Biochemist: Let's start with the chemical problem. This site is largely greasy and rich in proline, which has no backbone N-H to offer a hydrogen bond, yet its rim carries charges and hydroxyls. A binder has to cover the oily part snugly and still satisfy the polar edge. The target is a TIGR04076 family protein from Tremellales, and the binder is a 71-residue minibinder whose two helices meet it.
Target sequence: MSSRTFQLYDLRVEVQSPKDSRPMLCSSQPGDYFELKGEVLTLPPGQGFSVYSLGSVLPLLPAKQRSTSQADWMSREDVLACPDPACGSTMKVIRTAVSTWEQKETGEVVLLEKKAL
Starting binder: NEEYDNLLGLYQFTMRIFAATMAFFRALIDPLIRNGGPKRHLRMAKATYRHLKRTRRMFQRNMDAQLRELQ

The predicted pose of the binder on its target:
């Protein structure tokens, strides 16, 4: 059995202002973001991110990091609502890079290439 | 089938994350009710829990449909 390759996306999750007249009721500001590169989540120095906003998207992030069919909702849906139904803000999930990895028969996982998107 | 097994694995993994995340917000809600705290934090914790519950249902329906199509 040969080794197996797979792809993972890096993500940026960015808060966006409401497009309609709905108020923005979360503690975040438009442009607040975090990145997920592999398993590591990072924030800009000095910036926080609402734990409620993070919690609302967190379970979907591994699915967003993977390549799926074009018909898959996970591949098409890139804007997620604020968990507060009265808040008009959204979060955009942006794929910022794709990495190609090889899992060796020994279980070792090595990076073959990474491409900015 | 490798594609089916990969998708099922992702589905099961994601469901475990939903469960853990919902448990976190449920654990946050109980002390806020019992001990008090900023009313906005209680509102947001409850809203986030309900949002996760709705999102989990939508995710499950999508995954069930995709797994069925791969069989």

Structural biologist: At the center sit the target's Tyr52, Leu58, Pro59, Leu60, Pro62 and Trp73, and around them Arg4, Arg66, Thr68, Ser69, Asp72 and Asp84. In the starting model, binder helix 1 lays Leu10, Phe13, Ile17, Phe18 and Phe25 over the greasy part, while helix 2 adds Met44, Leu52 and Met58 and reaches the rim with polar groups. Both the structures and the verdicts we discuss are computed, not measured, so real binding remains unknown.

Biochemist: The first variant carries T21S and F25L, both in the second half of helix 1. How does it fare?

Structural biologist: The modelled interface deteriorates, so the starting design remains the incumbent. Binder Thr21 rests on the target's Gly55 and Pro59, and Ser21 makes only light contact there. Phe25 covers Tyr52 and Gly55, whereas Leu25 keeps Tyr52 alone. Both replacements are smaller, which probably leaves this patch less well filled, though the two effects can't be separated.

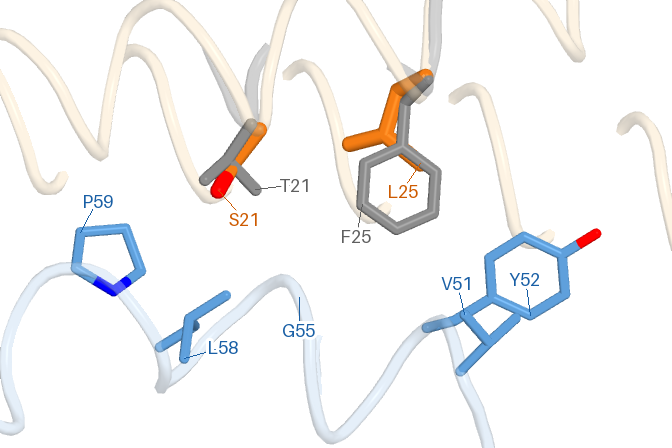
Close-up of T21S and F25L, with the old side chains in gray, the new ones in orange, and the target's Val51, Tyr52, Gly55, Leu58 and Pro59 in blue. These views use one predicted model apiece and draw its polar contacts as dashes; the text counts only contacts that most of the models share.

Biochemist: Next come E2P, at the start of helix 1, and P31A, at its far end.

Structural biologist: Predicted affinity is essentially unchanged, and neither edit is kept. Binder Glu2 forms a salt bridge with the target's Arg4, and Pro2 has nothing to replace it. Position 31 has no lasting target contact with either residue. The salt bridge perhaps counts for little in the prediction, although a new hydrogen bond from binder Gln66 to the target's Ser69 may offset its loss.

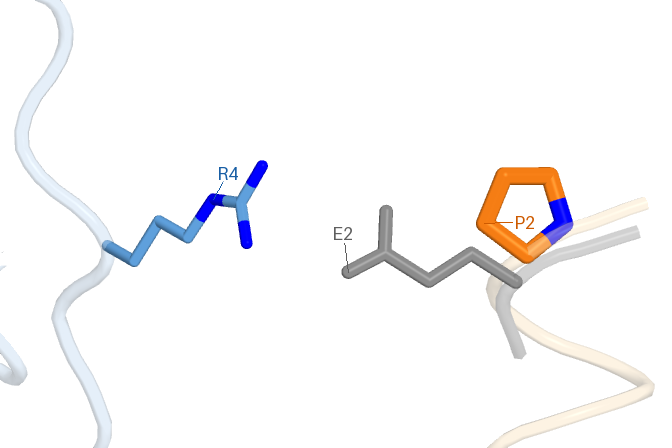
Close-up of E2P beside the target's Arg4.

Biochemist: Then F25Y returns to the helix 1 position we just saw, joined by R40S and A45L in the first part of helix 2.

Structural biologist: Predicted binding is weaker, and the incumbent stands. Tyr25 gains a hydrogen bond to the backbone of the target's Val51 but gives up Phe25's contact with Tyr52. Leu45 now covers Tyr52 instead. Ser40 loses the hydrogen bond that Arg40 makes to the backbone of the target's Leu25, and binder Arg43 drops its salt bridge with Asp84. My inference is that the lost polar contacts at this edge outweigh the added grease.

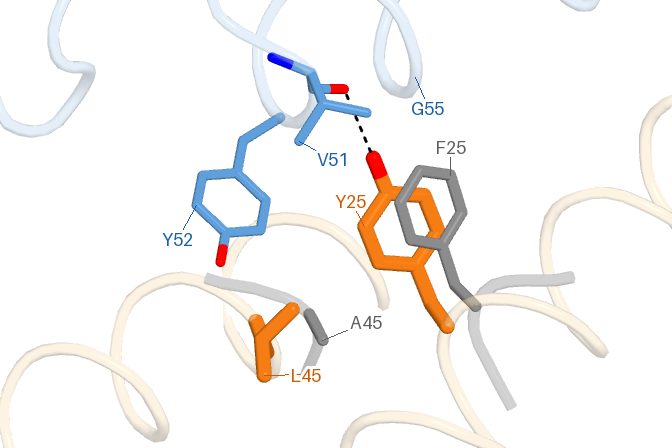
Close-up of F25Y and A45L with the target's Val51, Tyr52 and Gly55.

Biochemist: What about N6Q and L10W, one helical turn apart near the start of helix 1?

Structural biologist: This one is also predicted to bind less well, so the incumbent is unchanged. Asn6 has only a slight contact with the target's Arg4, and Gln6 has none that lasts. Trp10 keeps Leu10's contacts with Ala63 and Arg66 and adds Pro62, but binder Ile17 loses its own hold on Pro62. The larger side chain may simply be taking a neighbor's place.

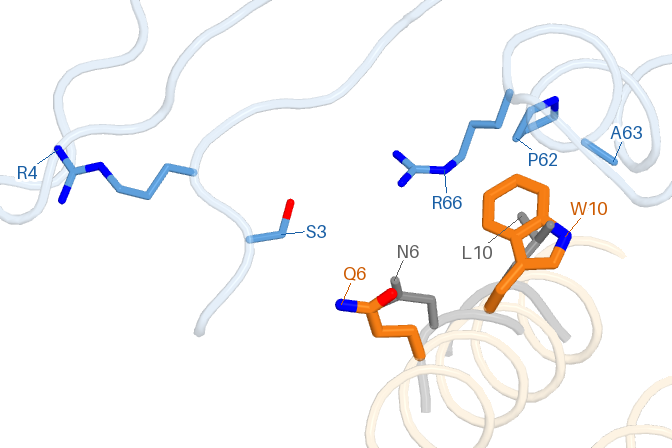
Close-up of N6Q and L10W with the target's Ser3, Arg4, Pro62, Ala63 and Arg66.

Biochemist: The next variant combines I17L, mid-helix 1, with T48Q and H51S, one turn apart in helix 2.

Structural biologist: The modelled interface deteriorates again, and nothing is carried forward. Leu17 keeps Ile17's contacts with the target's Pro59 and Pro62. Gln48 even gains some, including a hydrogen bond to the backbone of Tyr52. Position 51 is where contact disappears: His51 touches Ser56 and Pro83 and hydrogen-bonds to the backbone of Ala81, while Ser51 only grazes Ser56 and Ala81. Serine is probably too short here, but no variant tests it alone.

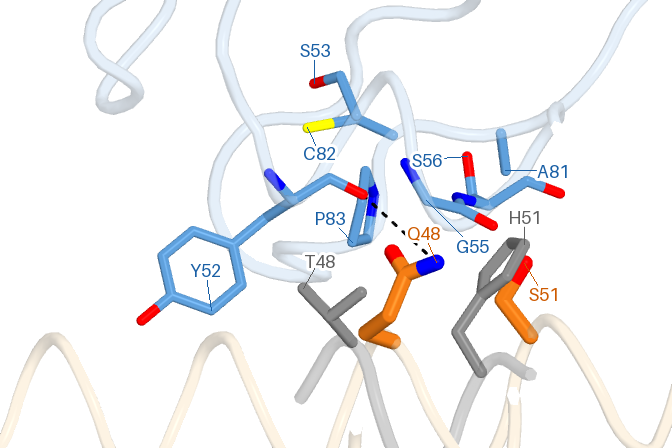
Close-up of T48Q and H51S with the target's Tyr52, Ser53, Gly55, Ser56, Ala81, Cys82 and Pro83.

Biochemist: Now L7R, near the start of helix 1, with H51K in helix 2.

Structural biologist: Predicted affinity is higher, and both edits enter the incumbent. Leu7 has no lasting target contact, whereas Arg7 lies against the target's Thr68. Lys51 keeps Pro83 but gives up Ser56 and the hydrogen bond to Ala81. Elsewhere, binder Tyr11 now hydrogen-bonds to Asp72, and Asn62 to the backbone of Trp73. A long, charged side chain plausibly suits the polar rim near Thr68 better than leucine does.

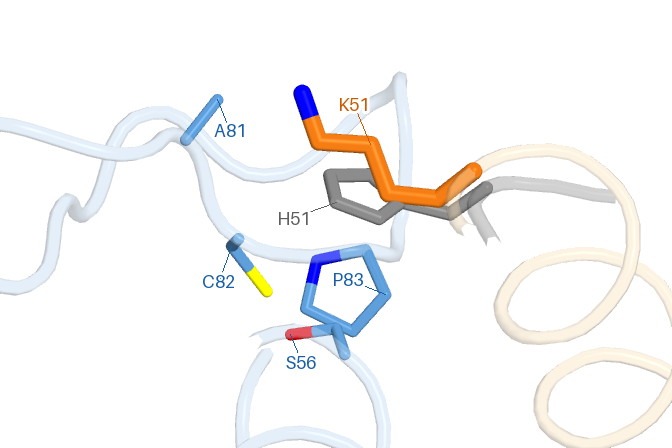
Close-up of H51K with the target's Ser56, Ala81, Cys82 and Pro83.

Biochemist: R7L puts leucine back at position 7, and I17V trims a side chain in the middle of helix 1. What happens to the pair?

Structural biologist: Predicted binding is far weaker, so Arg7 and Ile17 stay. Leu7 loses Thr68, and Val17 holds the target's Pro59 but not Pro62. The hydrogen bonds from binder Tyr11 to Asp72 and from Asn62 to Trp73 vanish too. Valine is smaller than isoleucine, which likely explains the lost Pro62 contact, but the drop belongs to the pair.

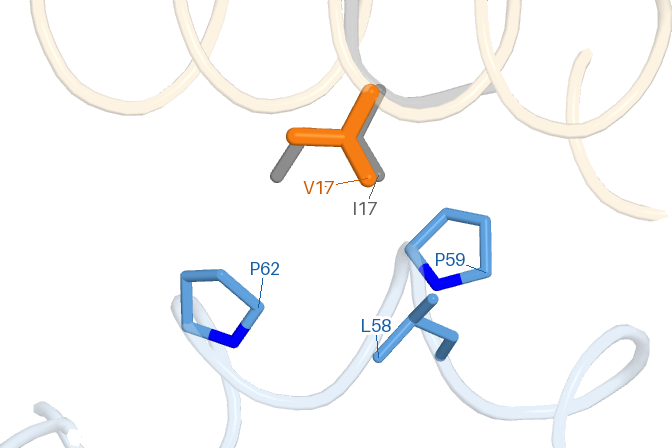
Close-up of I17V with the target's Leu58, Pro59 and Pro62.

Biochemist: Y11E and T14N sit one turn apart on helix 1. How do they do?

Structural biologist: The modelled interface deteriorates sharply, and the incumbent is kept. Tyr11 hydrogen-bonds to the target's Asp72, and Glu11 has no lasting contact. Asn14 touches the Pro59 region as lightly as Thr14 does. Binder Arg7 also loses Thr68, and Phe59 loses Trp73. Placing a negative glutamate near a negative aspartate is a likely problem.

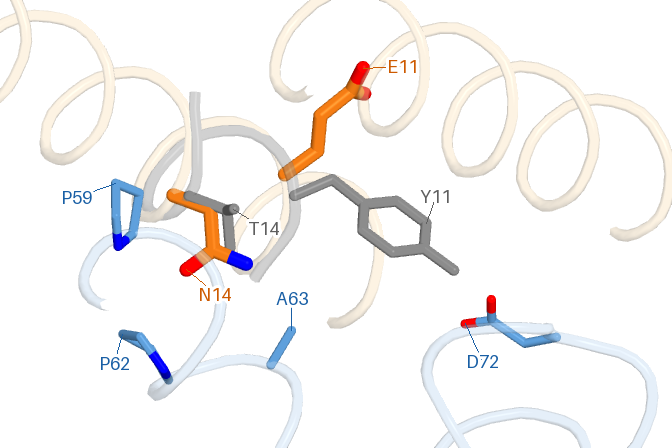
Close-up of Y11E and T14N with the target's Pro59, Pro62, Ala63 and Asp72.

Biochemist: The next set is T14S in helix 1, P31M at its end, and R40Y near the start of helix 2.

Structural biologist: Here predicted binding is stronger, and all three edits join the incumbent. Ser14 forms a hydrogen bond to the backbone of the target's Pro59, which Thr14 only brushes. Tyr40 trades Arg40's bond to the Leu25 backbone for hydrogen bonds to both the backbone and side chain of Ser27. Met31, like Pro31, has no lasting contact. Tyrosine combines an aromatic ring with a hydroxyl, a sensible match for this polar loop, but the three edits share the credit.

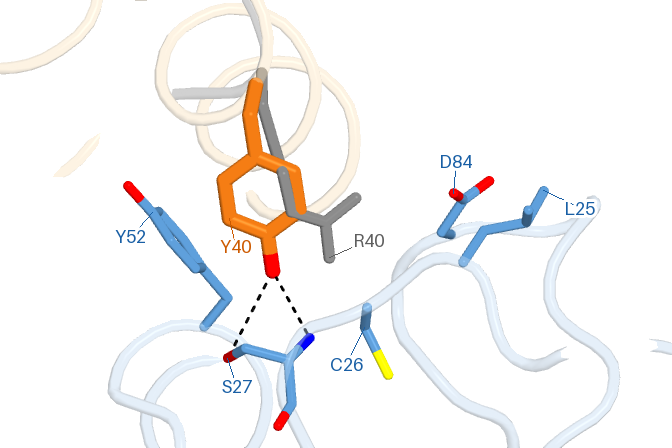
Close-up of R40Y with the target's Leu25, Cys26, Ser27, Tyr52 and Asp84.

Biochemist: Y11L tries a greasy residue at position 11, and H41Y brings a second tyrosine next to Tyr40.

Structural biologist: Predicted affinity is much lower, and neither edit survives. Leu11 can't replace Tyr11's hydrogen bond to the target's Asp72. His41 hydrogen-bonds to Tyr52, while Tyr41 makes only fleeting contact with it. The plainest inference is that two polar contacts are lost with nothing gained in return.

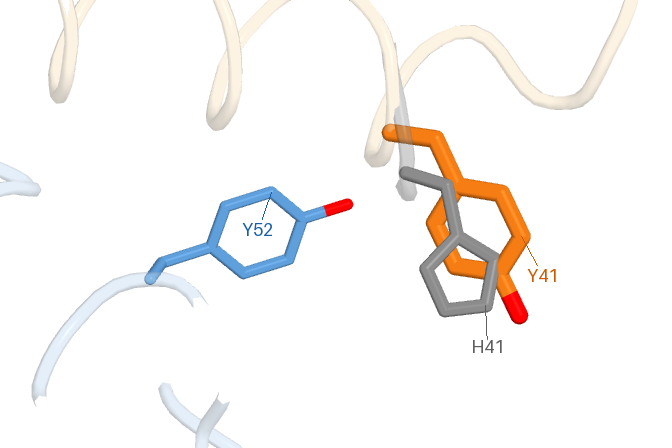
Close-up of H41Y with the target's Tyr52.

Biochemist: Then R7K and S14L in helix 1, with M58G in the second half of helix 2.

Structural biologist: The modelled interface is much worse, leaving the incumbent in place. Lys7 loses Thr68 and only skims Asp72. Leu14 covers the target's Pro62 but gives up the hydrogen bond to Pro59, and binder Leu10 loses both Pro62 and Ala63. Met58 covers Trp73, and Gly58 does not. Glycine has no side chain to offer that large aromatic, which is probably part of the damage.

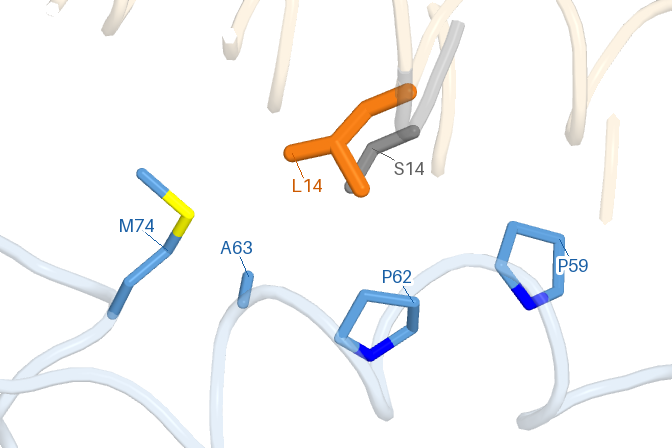
Close-up of S14L with the target's Pro59, Pro62, Ala63 and Met74.

Biochemist: Y11H goes back to position 11, and A47R puts a positive charge in helix 2.

Structural biologist: Predicted binding weakens greatly, and both edits are dropped. His11 loses the hydrogen bond to the target's Asp72. Ala47 has only slight contact with Pro83 and Asp84, whereas Arg47 forms a salt bridge with Asp84 and touches Pro85. Yet binder Arg43 loses its own salt bridge with Asp84, and Tyr40 loses its bond to the Ser27 backbone. The new arginine may be competing for a partner that is already taken.

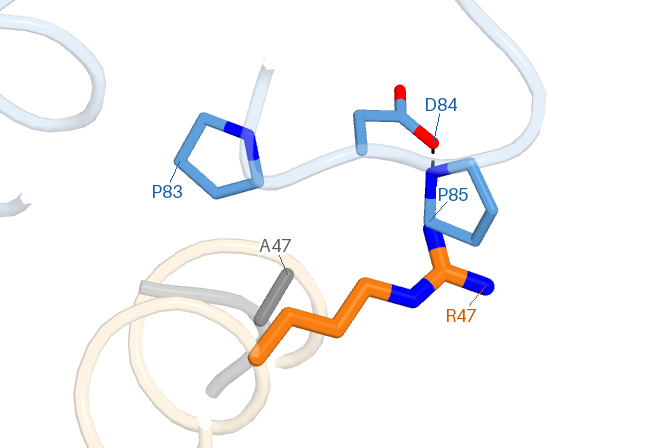
Close-up of A47R with the target's Pro83, Asp84 and Pro85.

Biochemist: Does an aromatic side chain suit either place? This variant has I17Y in helix 1 and A47W in helix 2.

Structural biologist: By the prediction, the interface deteriorates badly, so Ile17 and Ala47 remain. Tyr17 keeps the target's Pro59 and Pro62 but loses Leu58. Trp47 gains Asp84 and Pro85, while binder Arg43 again loses its salt bridge with Asp84 and Asn62 its hydrogen bond to Asp72. Bulk at position 47 perhaps disturbs the neighboring contacts.

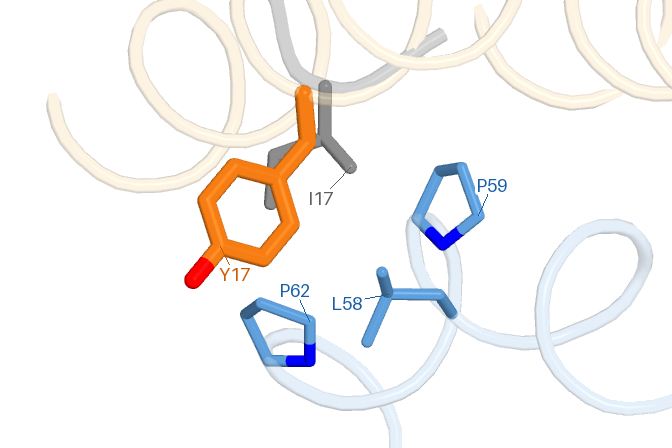
Close-up of I17Y with the target's Leu58, Pro59 and Pro62.

Biochemist: F25W, M44Y and T55Y introduce three aromatics, one in helix 1 and two in helix 2.

Structural biologist: Predicted affinity falls steeply, and the incumbent holds. The model no longer places this binder reliably, so there are no new contacts to read. In the incumbent, Phe25 covers the target's Tyr52 and Gly55, Met44 meets Tyr52 and Asp84, and Thr55 touches Leu60. All three replacements are larger, so crowding is a reasonable guess, but which of them matters is unknown.

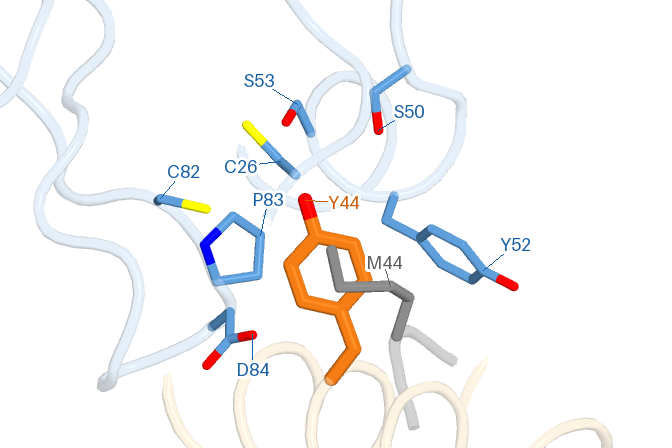
Close-up of M44Y with the target's Cys26, Ser50, Tyr52, Ser53, Cys82, Pro83 and Asp84.

Biochemist: What if helix 2 carries charges instead, with M44R and A47E?

Structural biologist: Predicted binding is far weaker, and neither edit is kept. Again the binder has no trustworthy placement. What is at stake is Met44's contact with the target's Tyr52 and Asp84 and Ala47's light touch on Pro83 and Asp84. A glutamate close to Asp84 would set two negative charges against each other, which may contribute.

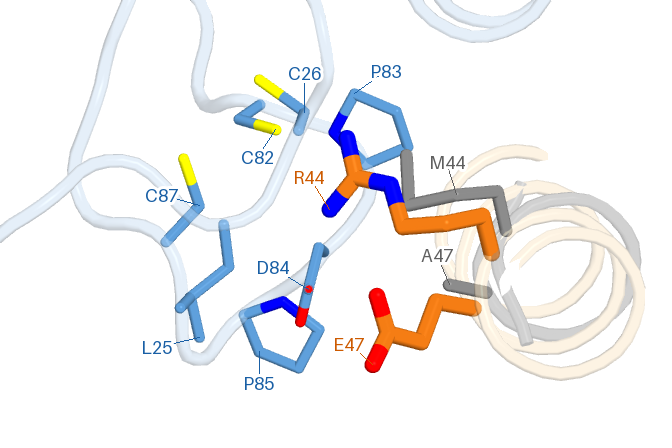
Close-up of M44R and A47E, the variant laid onto the earlier design's pose, with the target's Leu25, Cys26, Cys82, Pro83, Asp84, Pro85 and Cys87.

Biochemist: S14N revisits helix 1, and Q66K sits near the end of helix 2.

Structural biologist: The modelled interface deteriorates severely, and the incumbent stays. This pose is unreliable as well. Ser14 has its hydrogen bond to the backbone of the target's Pro59, while Gln66 bonds to Ser69 and lies against Asp72. Nothing in those contacts explains so large a drop, particularly as lysine might have been expected to tolerate an aspartate.

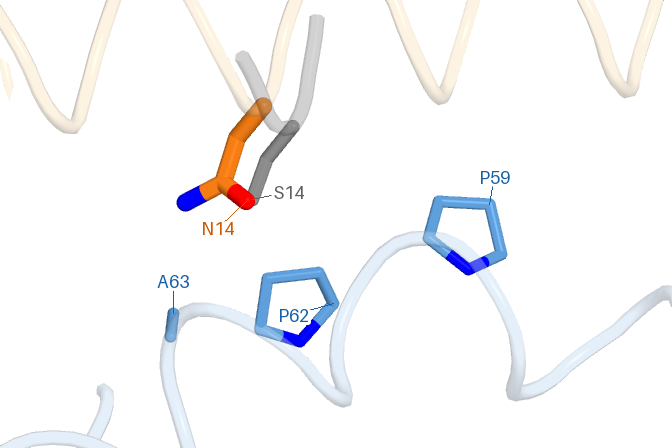
Close-up of S14N with the target's Pro59, Pro62 and Ala63.

Biochemist: E2W changes the start of helix 1, and Q60E adds a negative charge in helix 2.

Structural biologist: The modelled interface improves, and both edits are carried forward. By this stage Glu2 no longer has a lasting contact, and Trp2 lies against the target's Arg4. Position 60 touches nothing lastingly before or after. Farther along helix 2, Asn62 gains Met74, Gln66 gains Ala71, and Glu69 gains a hydrogen bond to Ser69. An aromatic ring often pairs well with a positive arginine, a plausible reason for the gain.

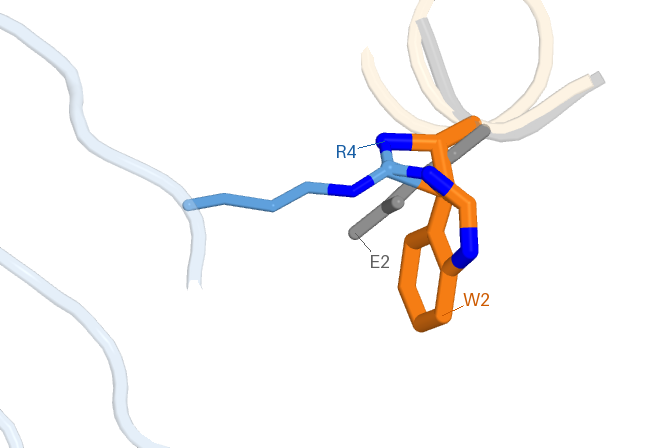
Close-up of E2W, the old binder laid onto the new pose, with the target's Arg4.

Biochemist: L10V shortens a side chain in helix 1, and E69R reverses a charge near the end of helix 2.

Structural biologist: Predicted affinity is lower, so the incumbent keeps Leu10 and Glu69. Val10 holds the target's Ala63 and Arg66 but loses Pro62. Arg69 loses both the hydrogen bond to Ser69 and the contact with Ala71. Some polar contacts do appear, including Tyr11 to Asp72 and Arg7 to Thr68, but they don't rescue the prediction. Valine's smaller size probably accounts for the lost Pro62 contact.

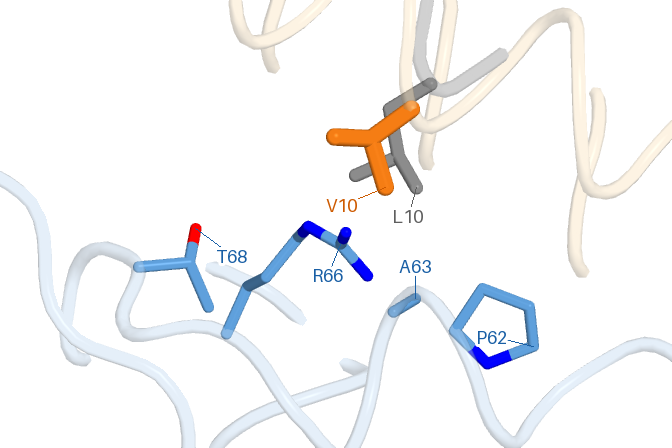
Close-up of L10V with the target's Pro62, Ala63, Arg66 and Thr68.

Biochemist: R7L comes up again, this time with S14T, which restores the original threonine.

Structural biologist: Predicted binding is much weaker, and Arg7 and Ser14 stay. Leu7 has only a faint contact with the target's Thr68, where Arg7 sits firmly. Residue 14 touches the target lightly either way. Binder Leu10 loses Pro62, Ile17 loses Leu58, and Asn62 loses its hydrogen bond to Asp72. Leucine can't offer the charge or polarity of arginine at this rim, which fits the decline, although S14T may share in it.

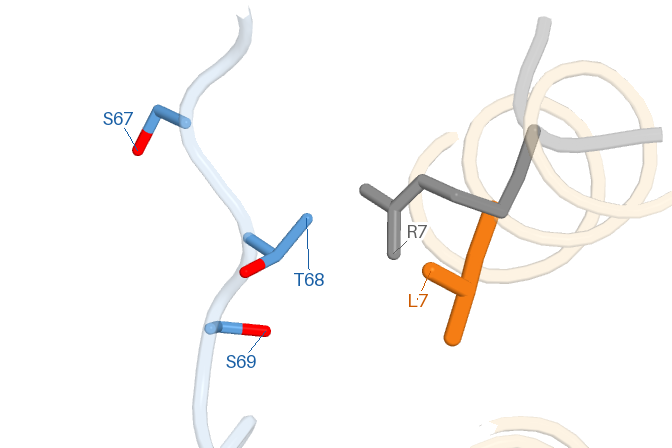
Close-up of R7L with the target's Ser67, Thr68 and Ser69.

Biochemist: So which design finishes as the overall best?

Structural biologist: The one carrying E2W, L7R, T14S, P31M, R40Y, H51K and Q60E. Its modelled interface is far better than the starting design's, and its pose is predicted with confidence.
Final binder: NWEYDNRLGLYQFSMRIFAATMAFFRALIDMLIRNGGPKYHLRMAKATYRKLKRTRRMFERNMDAQLRELQ

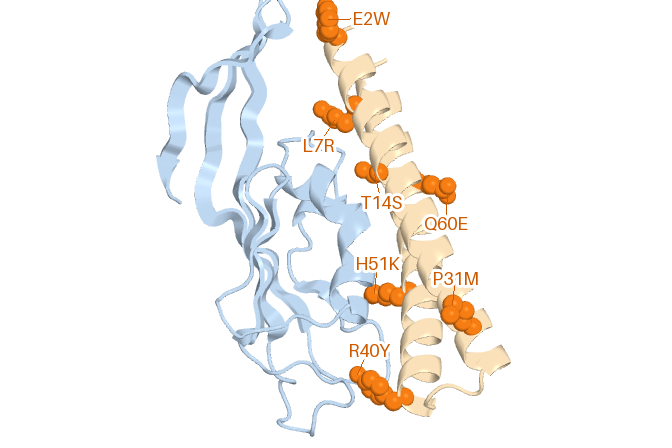
The whole final complex, with the target in pale blue, the binder in pale orange, and the side chains that differ from the start as orange spheres.

Biochemist: What, then, does this target want from a binder?

Structural biologist: The predictions favor a closely fitted greasy core. On helix 1 that means Leu10 over the target's Pro62 and Ala63, Ile17 over Leu58, Pro59 and Pro62, and Phe25 over Tyr52 and Gly55. Every substitute tried at these positions, larger or smaller, sits in a variant that scores lower. On helix 2, Met44 serves Tyr52 and Met58 serves Trp73.

Biochemist: And the rim?

Structural biologist: It favors side chains matched to their partners: Trp2 at Arg4, Arg7 at Thr68, Tyr40 at Ser27, Arg43 at Asp84, Asn62 and Gln66 at Asp72, and Glu69 at Ser69. Lys51, against Pro83, also belongs to the best design. Ser14 is favored over threonine, asparagine and leucine, but its hydrogen bond comes and goes between models, so the reason is unclear.

Biochemist: What should a designer avoid?

Structural biologist: Leucine or lysine at position 7, bulk or charge at position 47, and replacing Tyr11, where glutamate, leucine and histidine all accompany large predicted losses. Tyr11's bond to Asp72 isn't a lasting feature of the final model, so its role remains uncertain. Every variant here combines edits, so these are preferences of the predictions, and testing the edits singly would sharpen them.